# Side-chain swaps in a minibinder against a Pyrodictium sulfur carrier protein

A tryptophan on a helix is the most distinctive residue of the site considered here, on the molybdopterin synthase sulfur carrier subunit from Pyrodictium. The site also includes two phenylalanines and a leucine on strands, several basic residues and a proline-containing loop.

Target sequence: MPSGRGEKSGYTGQKQLPATLLTHRHPQGGGRHTVPRVKVKLFAIYYEAAGTRELEVDLPEGATVLDLAKLLEEKFPKLRGELVEDGRISEEARVLINGRNIEWLEKEKTKLHDGDVVAFFPPAAGG

Starting sequence of the 64-residue helical minibinder: SFERLALRLDYLPIEALQAKDPEEGARVATSIMDLGDAARTPRQMRAAIREAQRLIREMRARQQ

A model of the two together, with the target as the first chain:
Amino acid sequence: MPSGRGEKSGYTGQKQLPATLLTHRHPQGGGRHTVPRVKVKLFAIYYEAAGTRELEVDLPEGATVLDLAKLLEEKFPKLRGELVEDGRISEEARVLINGRNIEWLEKEKTKLHDGDVVAFFPPAAGG
Amino acid sequence: SFERLALRLDYLPIEALQAKDPEEGARVATSIMDLGDAARTPRQMRAAIREAQRLIREMRARQQ
Repeated sequence: MPSGRGEKSGYTGQKQLPATLLTHRHPQGGGRHTVPRVKVKLFAIYYEAAGTRELEVDLPEGATVLDLAKLLEEKFPKLRGELVEDGRISEEARVLINGRNIEWLEKEKTKLHDGDVVAFFPPAAGG
Repeated sequence: SFERLALRLDYLPIEALQAKDPEEGARVATSIMDLGDAARTPRQMRAAIREAQRLIREMRARQQ
């Protein structure tokens, strides 16, 4: 690729795979495109409601944590009403993105990017 | 068993997130999540639980 090689290769080839990148010579829909994929972690009663502690979710570009929460409720009926209330993230839920509380980001409007880890925590029992 | 211990660990970040200082609570909860992610055996999970409990005790002592 870039640096190191001074020369450019053409459309030849057997090992010219797209590329990831390299091949650059015919009209393909690019081999590499970035659909944001995030890892979701679900704790305690959210885990129990979903039946899994974590999953990966593909999102449209520009998707927010609210968009993700709505998708989780669609996927797991027992989560319905637990993550989203009145069109916003429930005040009972705590959400961290890469270890940061969404309250110090853009709250439910925080955008998600490829590779983000989004953890959802319910309130403490009894509370 | 590993799964019973993992469920016990699940409640420890929730406990940390009740901290009066929310930023510290999130930091401690994240540390506890990392401990759980690294544990692969029941022995490792028991160690993660003990360390998580220690982190919570230290956090609470700072918030007297």

Every structure and binding outcome described here comes from computation rather than experiment. Each design applies one or two swaps to the running best, initially the starting sequence, and is compared with it. Swaps always refer to binder residues.

## 1. D10->E/Y11->N

Consider D10->E/Y11->N, which is predicted to worsen binding greatly. On binder helix 1, D10 lies against target F43 and A44, hydrogen-bonds to the A44 backbone and forms a salt bridge with target R53. Binder Y11 also rests on target A44. The variant cannot be placed reliably on the target. A longer acid may misalign the polar contacts, but the two swaps are not separated.

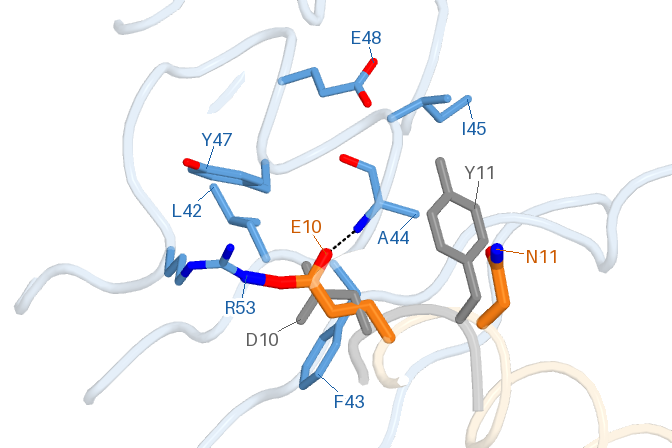
D10->E/Y11->N near target F43, A44 and R53, with old side chains in gray, new ones in orange and target residues in blue. Here and below, any dashes link polar atoms that lie close in one sampled model; the text goes by what most predictions agree on, which may be fewer bonds.

## 2. A29->M

The A29->M variant probably binds the target far worse, according to the prediction. A29, on binder helix 2, only grazes target L96, and methionine leaves the complex without a dependable arrangement. The light contact may mark a space too small for a long side chain.

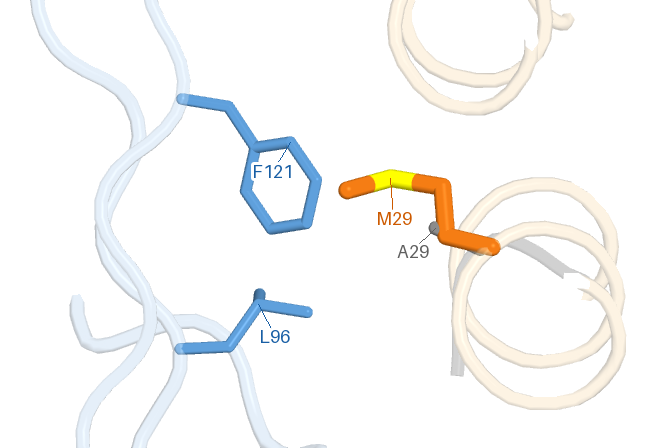
A29->M beside target L96 and F121.

## 3. L17->Y/D37->N

For L17->Y/D37->N, the computed call on binding is strongly unfavorable. L17, on binder helix 1, sits against target R94, L96 and F121. D37, on binder helix 2, pairs with target K41 while lying near the like-charged target E54. The swaps enlarge a hydrophobic contact residue and remove a charge, and no trustworthy binding mode emerges. Either change could contribute.

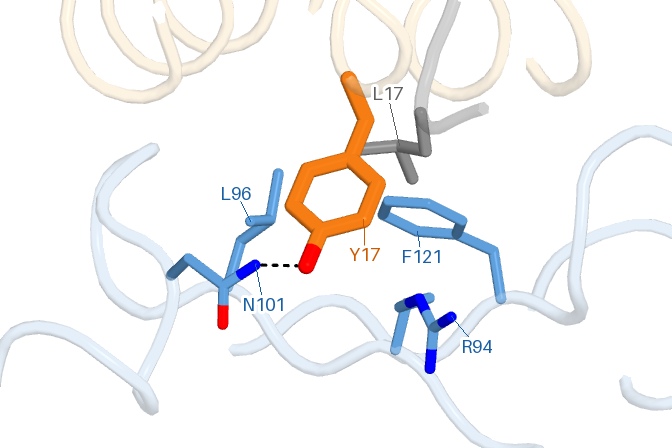
L17->Y among target R94, L96, N101 and F121.

## 4. A26->N

Consider A26->N, which tends to worsen predicted binding. On binder helix 2, alanine contacts target L96, whereas asparagine leans on target W104. Giving up a small nonpolar contact without gaining a hydrogen bond for the new amide may explain the cost.

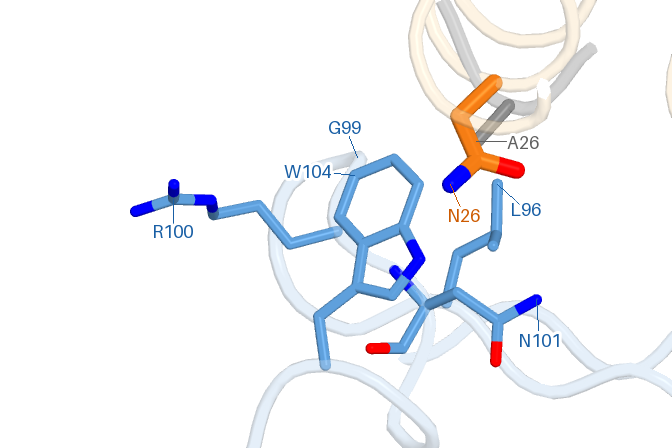
A26->N near target L96, N101 and W104.

## 5. Y11->K/A26->L

The Y11->K/A26->L variant is expected to bind far worse. Beforehand, binder Y11 meets target A44 and binder A26 meets target L96. Afterward, the binder's position is too uncertain to assign contacts. Losing the aromatic ring or crowding position 26 could be responsible.

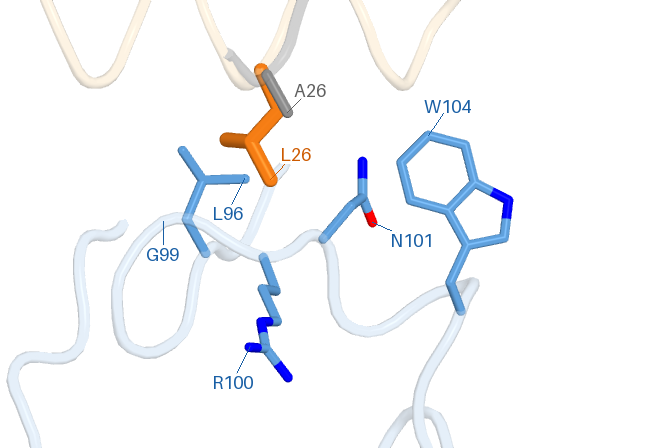
A26->L, laid onto the earlier design's pose, near target L96, N101 and W104.

## 6. P42->E/A52->G

The predicted effect of P42->E/A52->G on binding is favorable. Both positions lie on binder helix 3, and neither holds a persistent target contact before or after. Elsewhere, binder L7 gains a contact with target A44. Replacing proline might let the helices settle differently, but the contacts neither establish a cause nor single out a swap. Both swaps carry forward in the new running best.

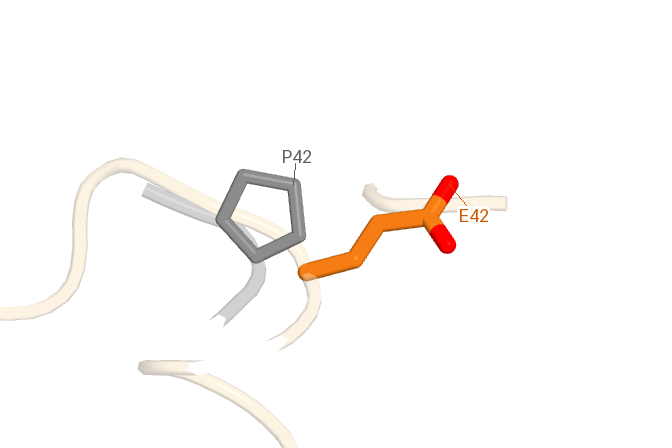
P42->E, with no target residue near enough to be drawn.

## 7. L17->Y

Consider L17->Y alone, which sharply worsens modelled binding. Leucine's fit against target R94, L96 and F121 gives way to a poorly defined complex. Binder D37 is intact this time, so tyrosine is sufficient for the loss. Its rigid, polar-tipped ring probably suits this strand surface less well than a compact aliphatic group.

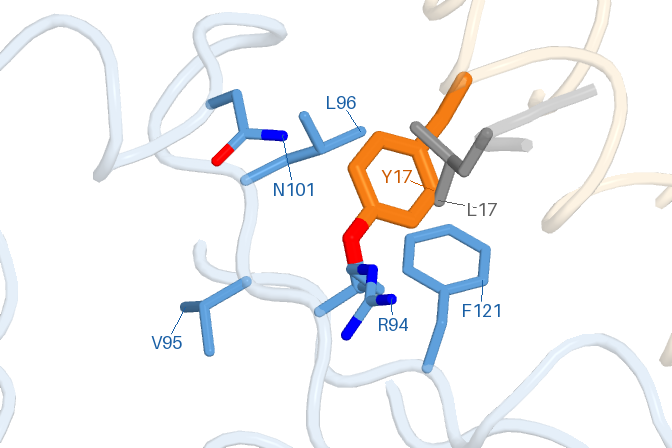
L17->Y beside target R94, V95, L96 and F121.

## 8. D10->F/P22->F

The D10->F/P22->F variant binds far worse in the prediction. Phenylalanine cannot reproduce the bonds that binder D10 makes to target R53 and the target A44 backbone. On binder helix 2, the other swap replaces a proline resting on target W104. No reliable placement results, and the missing aspartate is a plausible but unisolated cause.

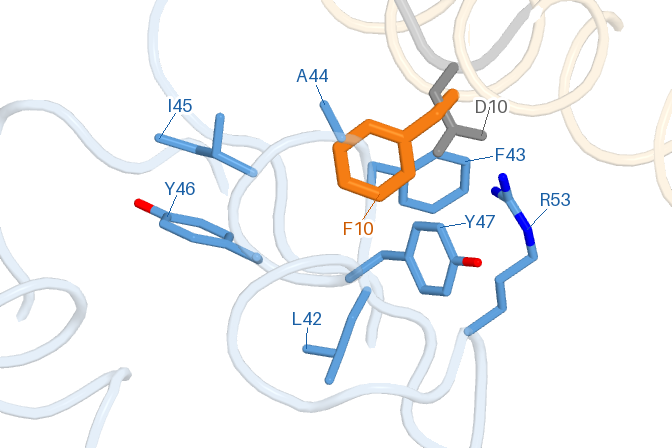
D10->F, laid onto the earlier design's pose, near target F43, A44 and R53.

## 9. A6->Y/E23->M

For A6->Y/E23->M, the computed verdict is strongly unfavorable. On binder helix 1, tyrosine turns a glancing contact with target R53 into real packing. On helix 2, methionine keeps glutamate's contact with target W104 but gives up the salt bridge to target R100 seen in the running best. Binder L7 also leaves target A44. The added packing apparently fails to compensate, and the tyrosine could itself be disruptive.

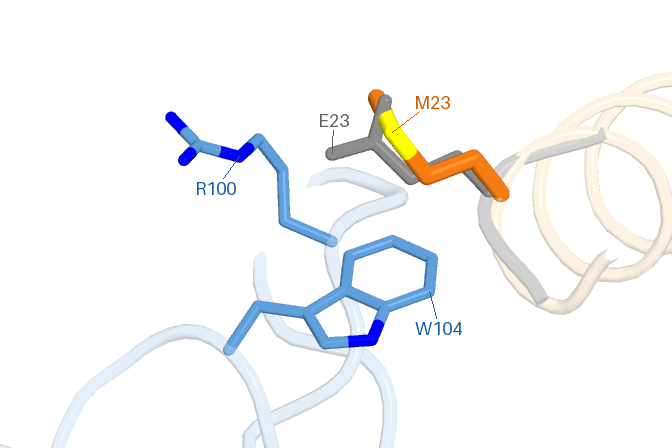
E23->M beside target R100 and W104.

## 10. E23->Q/A26->D

Consider E23->Q/A26->D, which tends to leave predicted binding about the same. Binder Q23 stays on target W104 but lacks the salt bridge to target R100. Binder A26 only brushes target L96 and G99 in the running best, whereas D26 lies against target N101 and hydrogen-bonds to both N101 and W104. Binder M33 shifts from target F121 toward target K41. The new hydrogen bonds, absent with asparagine in design 4, may offset the lost charge pair. Neither swap is kept.

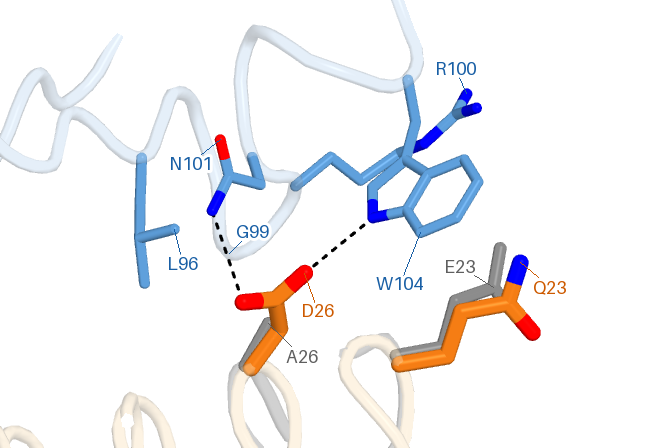
E23->Q/A26->D near target R100, N101 and W104.

## 11. L17->F/D37->Y

The L17->F/D37->Y variant is predicted to bind much more weakly. Aromatic rings replace the leucine on target R94, L96 and F121 and the aspartate paired with target K41, and the binding geometry becomes uncertain. Phenylalanine has no hydroxyl, which hints that bulk or shape matters at binder position 17, although the second swap clouds that reading.

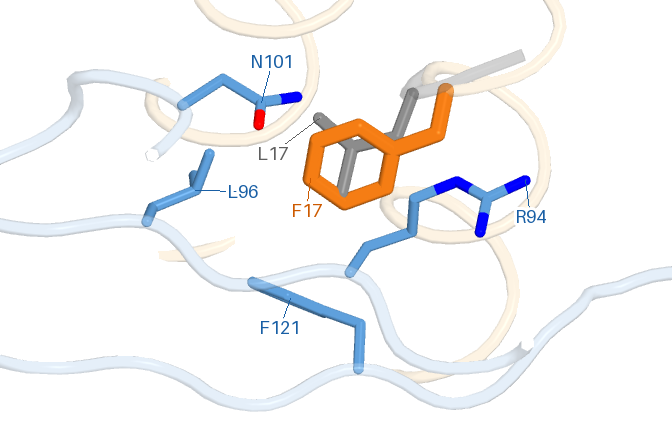
L17->F among target R94, L96, N101 and F121.

## 12. A6->G/L17->Y

The modelled effect of A6->G/L17->Y on binding is strongly unfavorable. Glycine, like alanine, only skims target R53. Here the tyrosine does find a position: it keeps target R94 and L96, trades F121 for N101, and hydrogen-bonds to target N101 and the V95 backbone. Meanwhile, binder E3 loses its contacts with target Y47 and R53. Accommodating the ring may displace helix 1, and glycine may also loosen it.

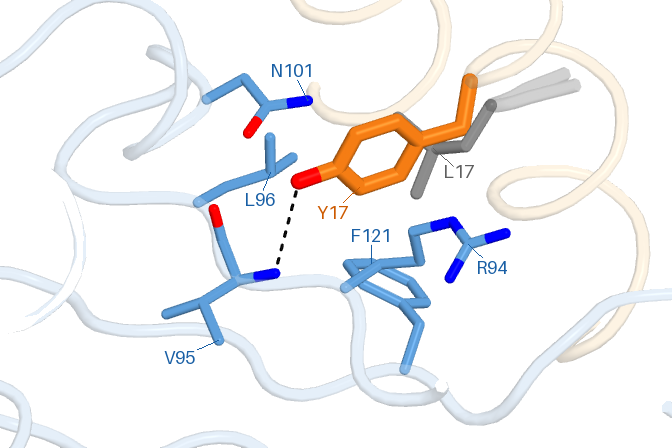
L17->Y near target R94, V95, L96, N101 and F121.

## 13. E3->M/E23->R

Consider E3->M/E23->R, which greatly weakens predicted binding. On binder helix 1, methionine still touches target Y47 but loses glutamate's hydrogen bond to it and the salt bridge to target R53. Binder R23 remains on target W104, yet puts a positive charge beside target R100, formerly a salt-bridge partner. Since packing survives at both positions, the polar changes are the likely cause, in unknown proportions.

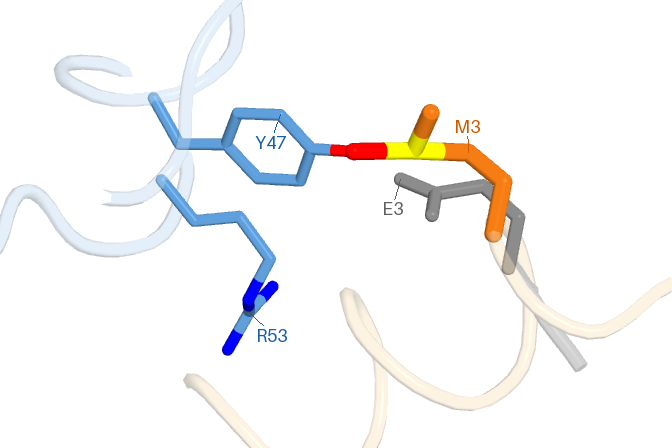
E3->M beside target Y47 and R53.

## 14. D37->R

The D37->R variant probably binds far worse, as computed. Aspartate pairs with target K41 at the price of lying near target E54. Arginine bridges to E54 and lies against K41, but brings its charge close to both target K39 and K41. The lysines appear to outweigh the glutamate in setting the local charge preference.

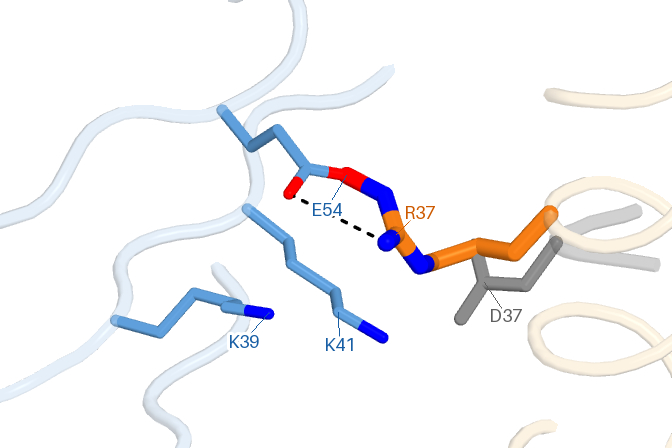
D37->R among target K39, K41 and E54.

## 15. I14->L

For I14->L, the predicted call is strongly unfavorable. On binder helix 1, isoleucine fits against target F121 and the target loop residues P122 and A124. Leucine retains these and adds target P123, while binder D37 is no longer close to target E54. These contacts do not explain the loss, though isoleucine's branching near the backbone may matter.

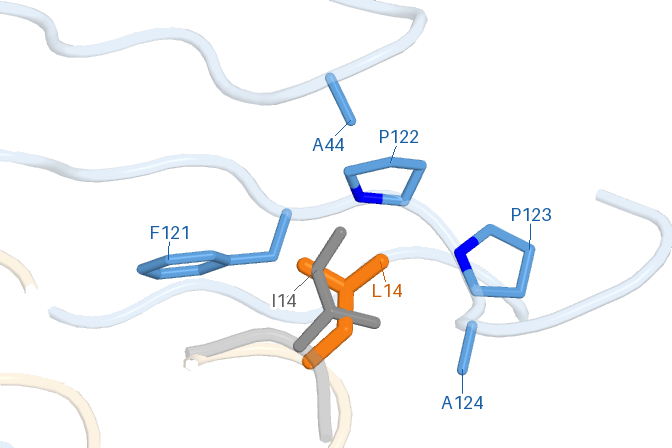
I14->L against target F121, P122, P123 and A124.

## 16. P13->M

Consider P13->M, which tends to improve predicted binding. Both residues lie against target F43 and F121 from binder helix 1. Flexible methionine may fit the two rings more closely, and it restores a backbone NH that could steady the helix. The gain comes even though binder L7 loses target A44 and binder M33 loses target F121. The swap joins P42->E/A52->G in the running best.

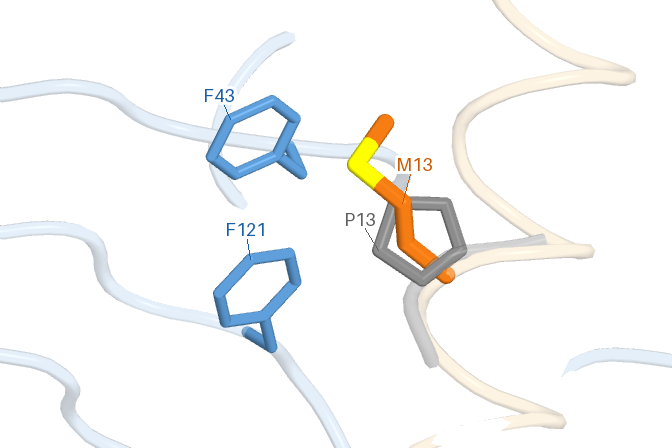
P13->M against target F43 and F121.

## 17. Y11->R/T30->S

The Y11->R/T30->S variant is expected to bind about equally well. Arginine gives up tyrosine's contact with target A44 and finds no lasting partner. On binder helix 2, threonine rests on target G99, whereas serine only grazes target L96 and G99. These contacts seem dispensable, which suggests that the partner swaps matter more than the loss of binder Y11 in designs 1 and 5. The running best is unchanged.

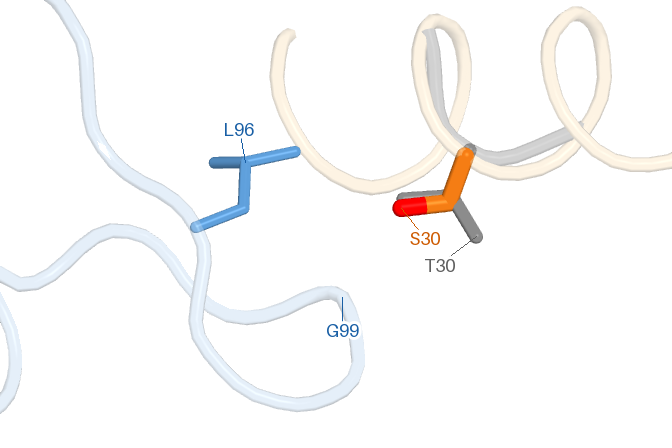
T30->S near target L96 and G99.

## 18. I14->W

The computed effect of I14->W on binding is strongly unfavorable. With tryptophan replacing the isoleucine that meets target F121, P122 and A124, no credible arrangement is found. The indole may be too large, and together with the leucine result this suggests a need for a particular shape.

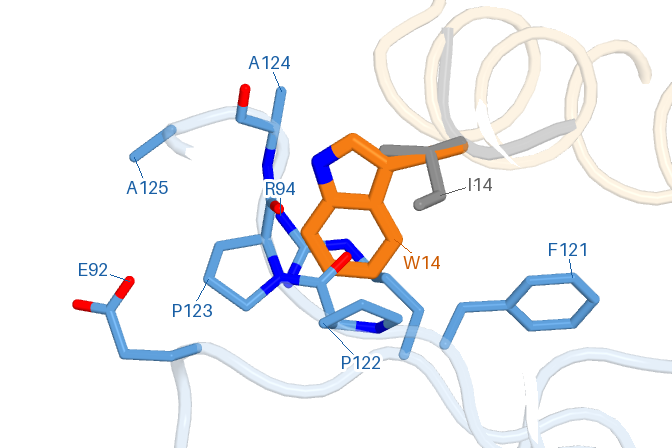
I14->W, laid onto the earlier design's pose, near target R94, F121, P122 and A124.

## 19. Q44->D

Consider Q44->D, which leaves predicted binding essentially alone. Neither side chain at this position on binder helix 3 engages the target consistently, which fits the neutral outcome. The swap is not carried forward.

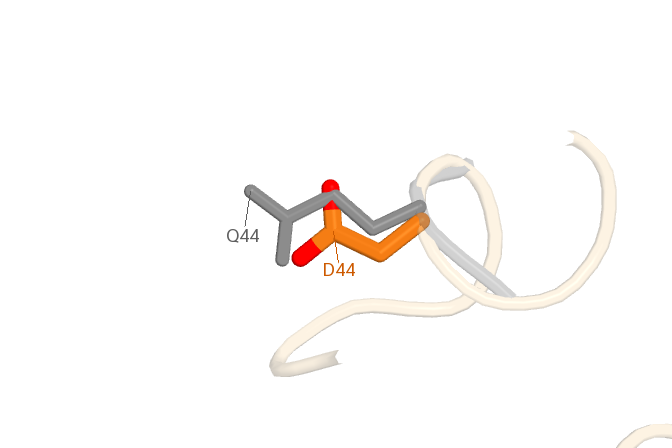
Q44->D, with the old binder laid onto the new pose and no target residue near enough to be drawn.

## The best design

The best design overall is design 16, which carries P13->M/P42->E/A52->G. It is predicted to bind far better than the start, and its interface is modelled with confidence.

Final sequence: SFERLALRLDYLMIEALQAKDPEEGARVATSIMDLGDAARTERQMRAAIREGQRLIREMRARQQ

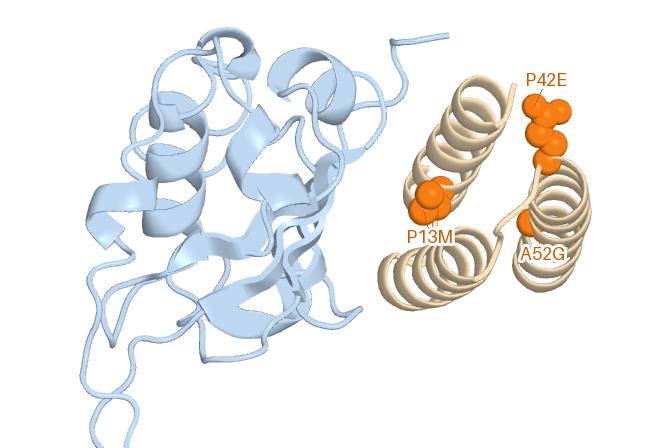
The whole final complex, with the target in pale blue, the binder in pale orange and the side chains changed by P13->M/P42->E/A52->G as orange spheres.

## What this target wants from a binder

The predictions favor a closely fitted, aliphatic center on binder helix 1. Methionine at 13 covers target F43 and F121, isoleucine at 14 meets F121 and the adjoining loop, and leucine at 17 lies on target R94, L96 and F121. Binder L7, Q18 and M33 add packing on target Y47, A124 and F43, respectively, although none is tested by a swap.

Around this center, the predictions favor acids facing the target's basic residues. Binder E3 and D10 pair with target R53 and hydrogen-bond to target Y47 and the A44 backbone, respectively. Binder D37 pairs with target K41 and is the only one of these acids tested alone. Binder E23 rests on target W104, and its salt bridge to target R100 is absent from the final model. Binder position 26 suits alanine and tolerates a hydrogen-bonding aspartate alongside Q23, while positions 11, 30 and 44 appear more forgiving.

The predictions argue against aromatic rings at binder position 17, leucine or tryptophan at 14, asparagine at 26, methionine at 29 and a positive charge at 37. On this surface, matching shape and charge appears to count for more than adding contacts.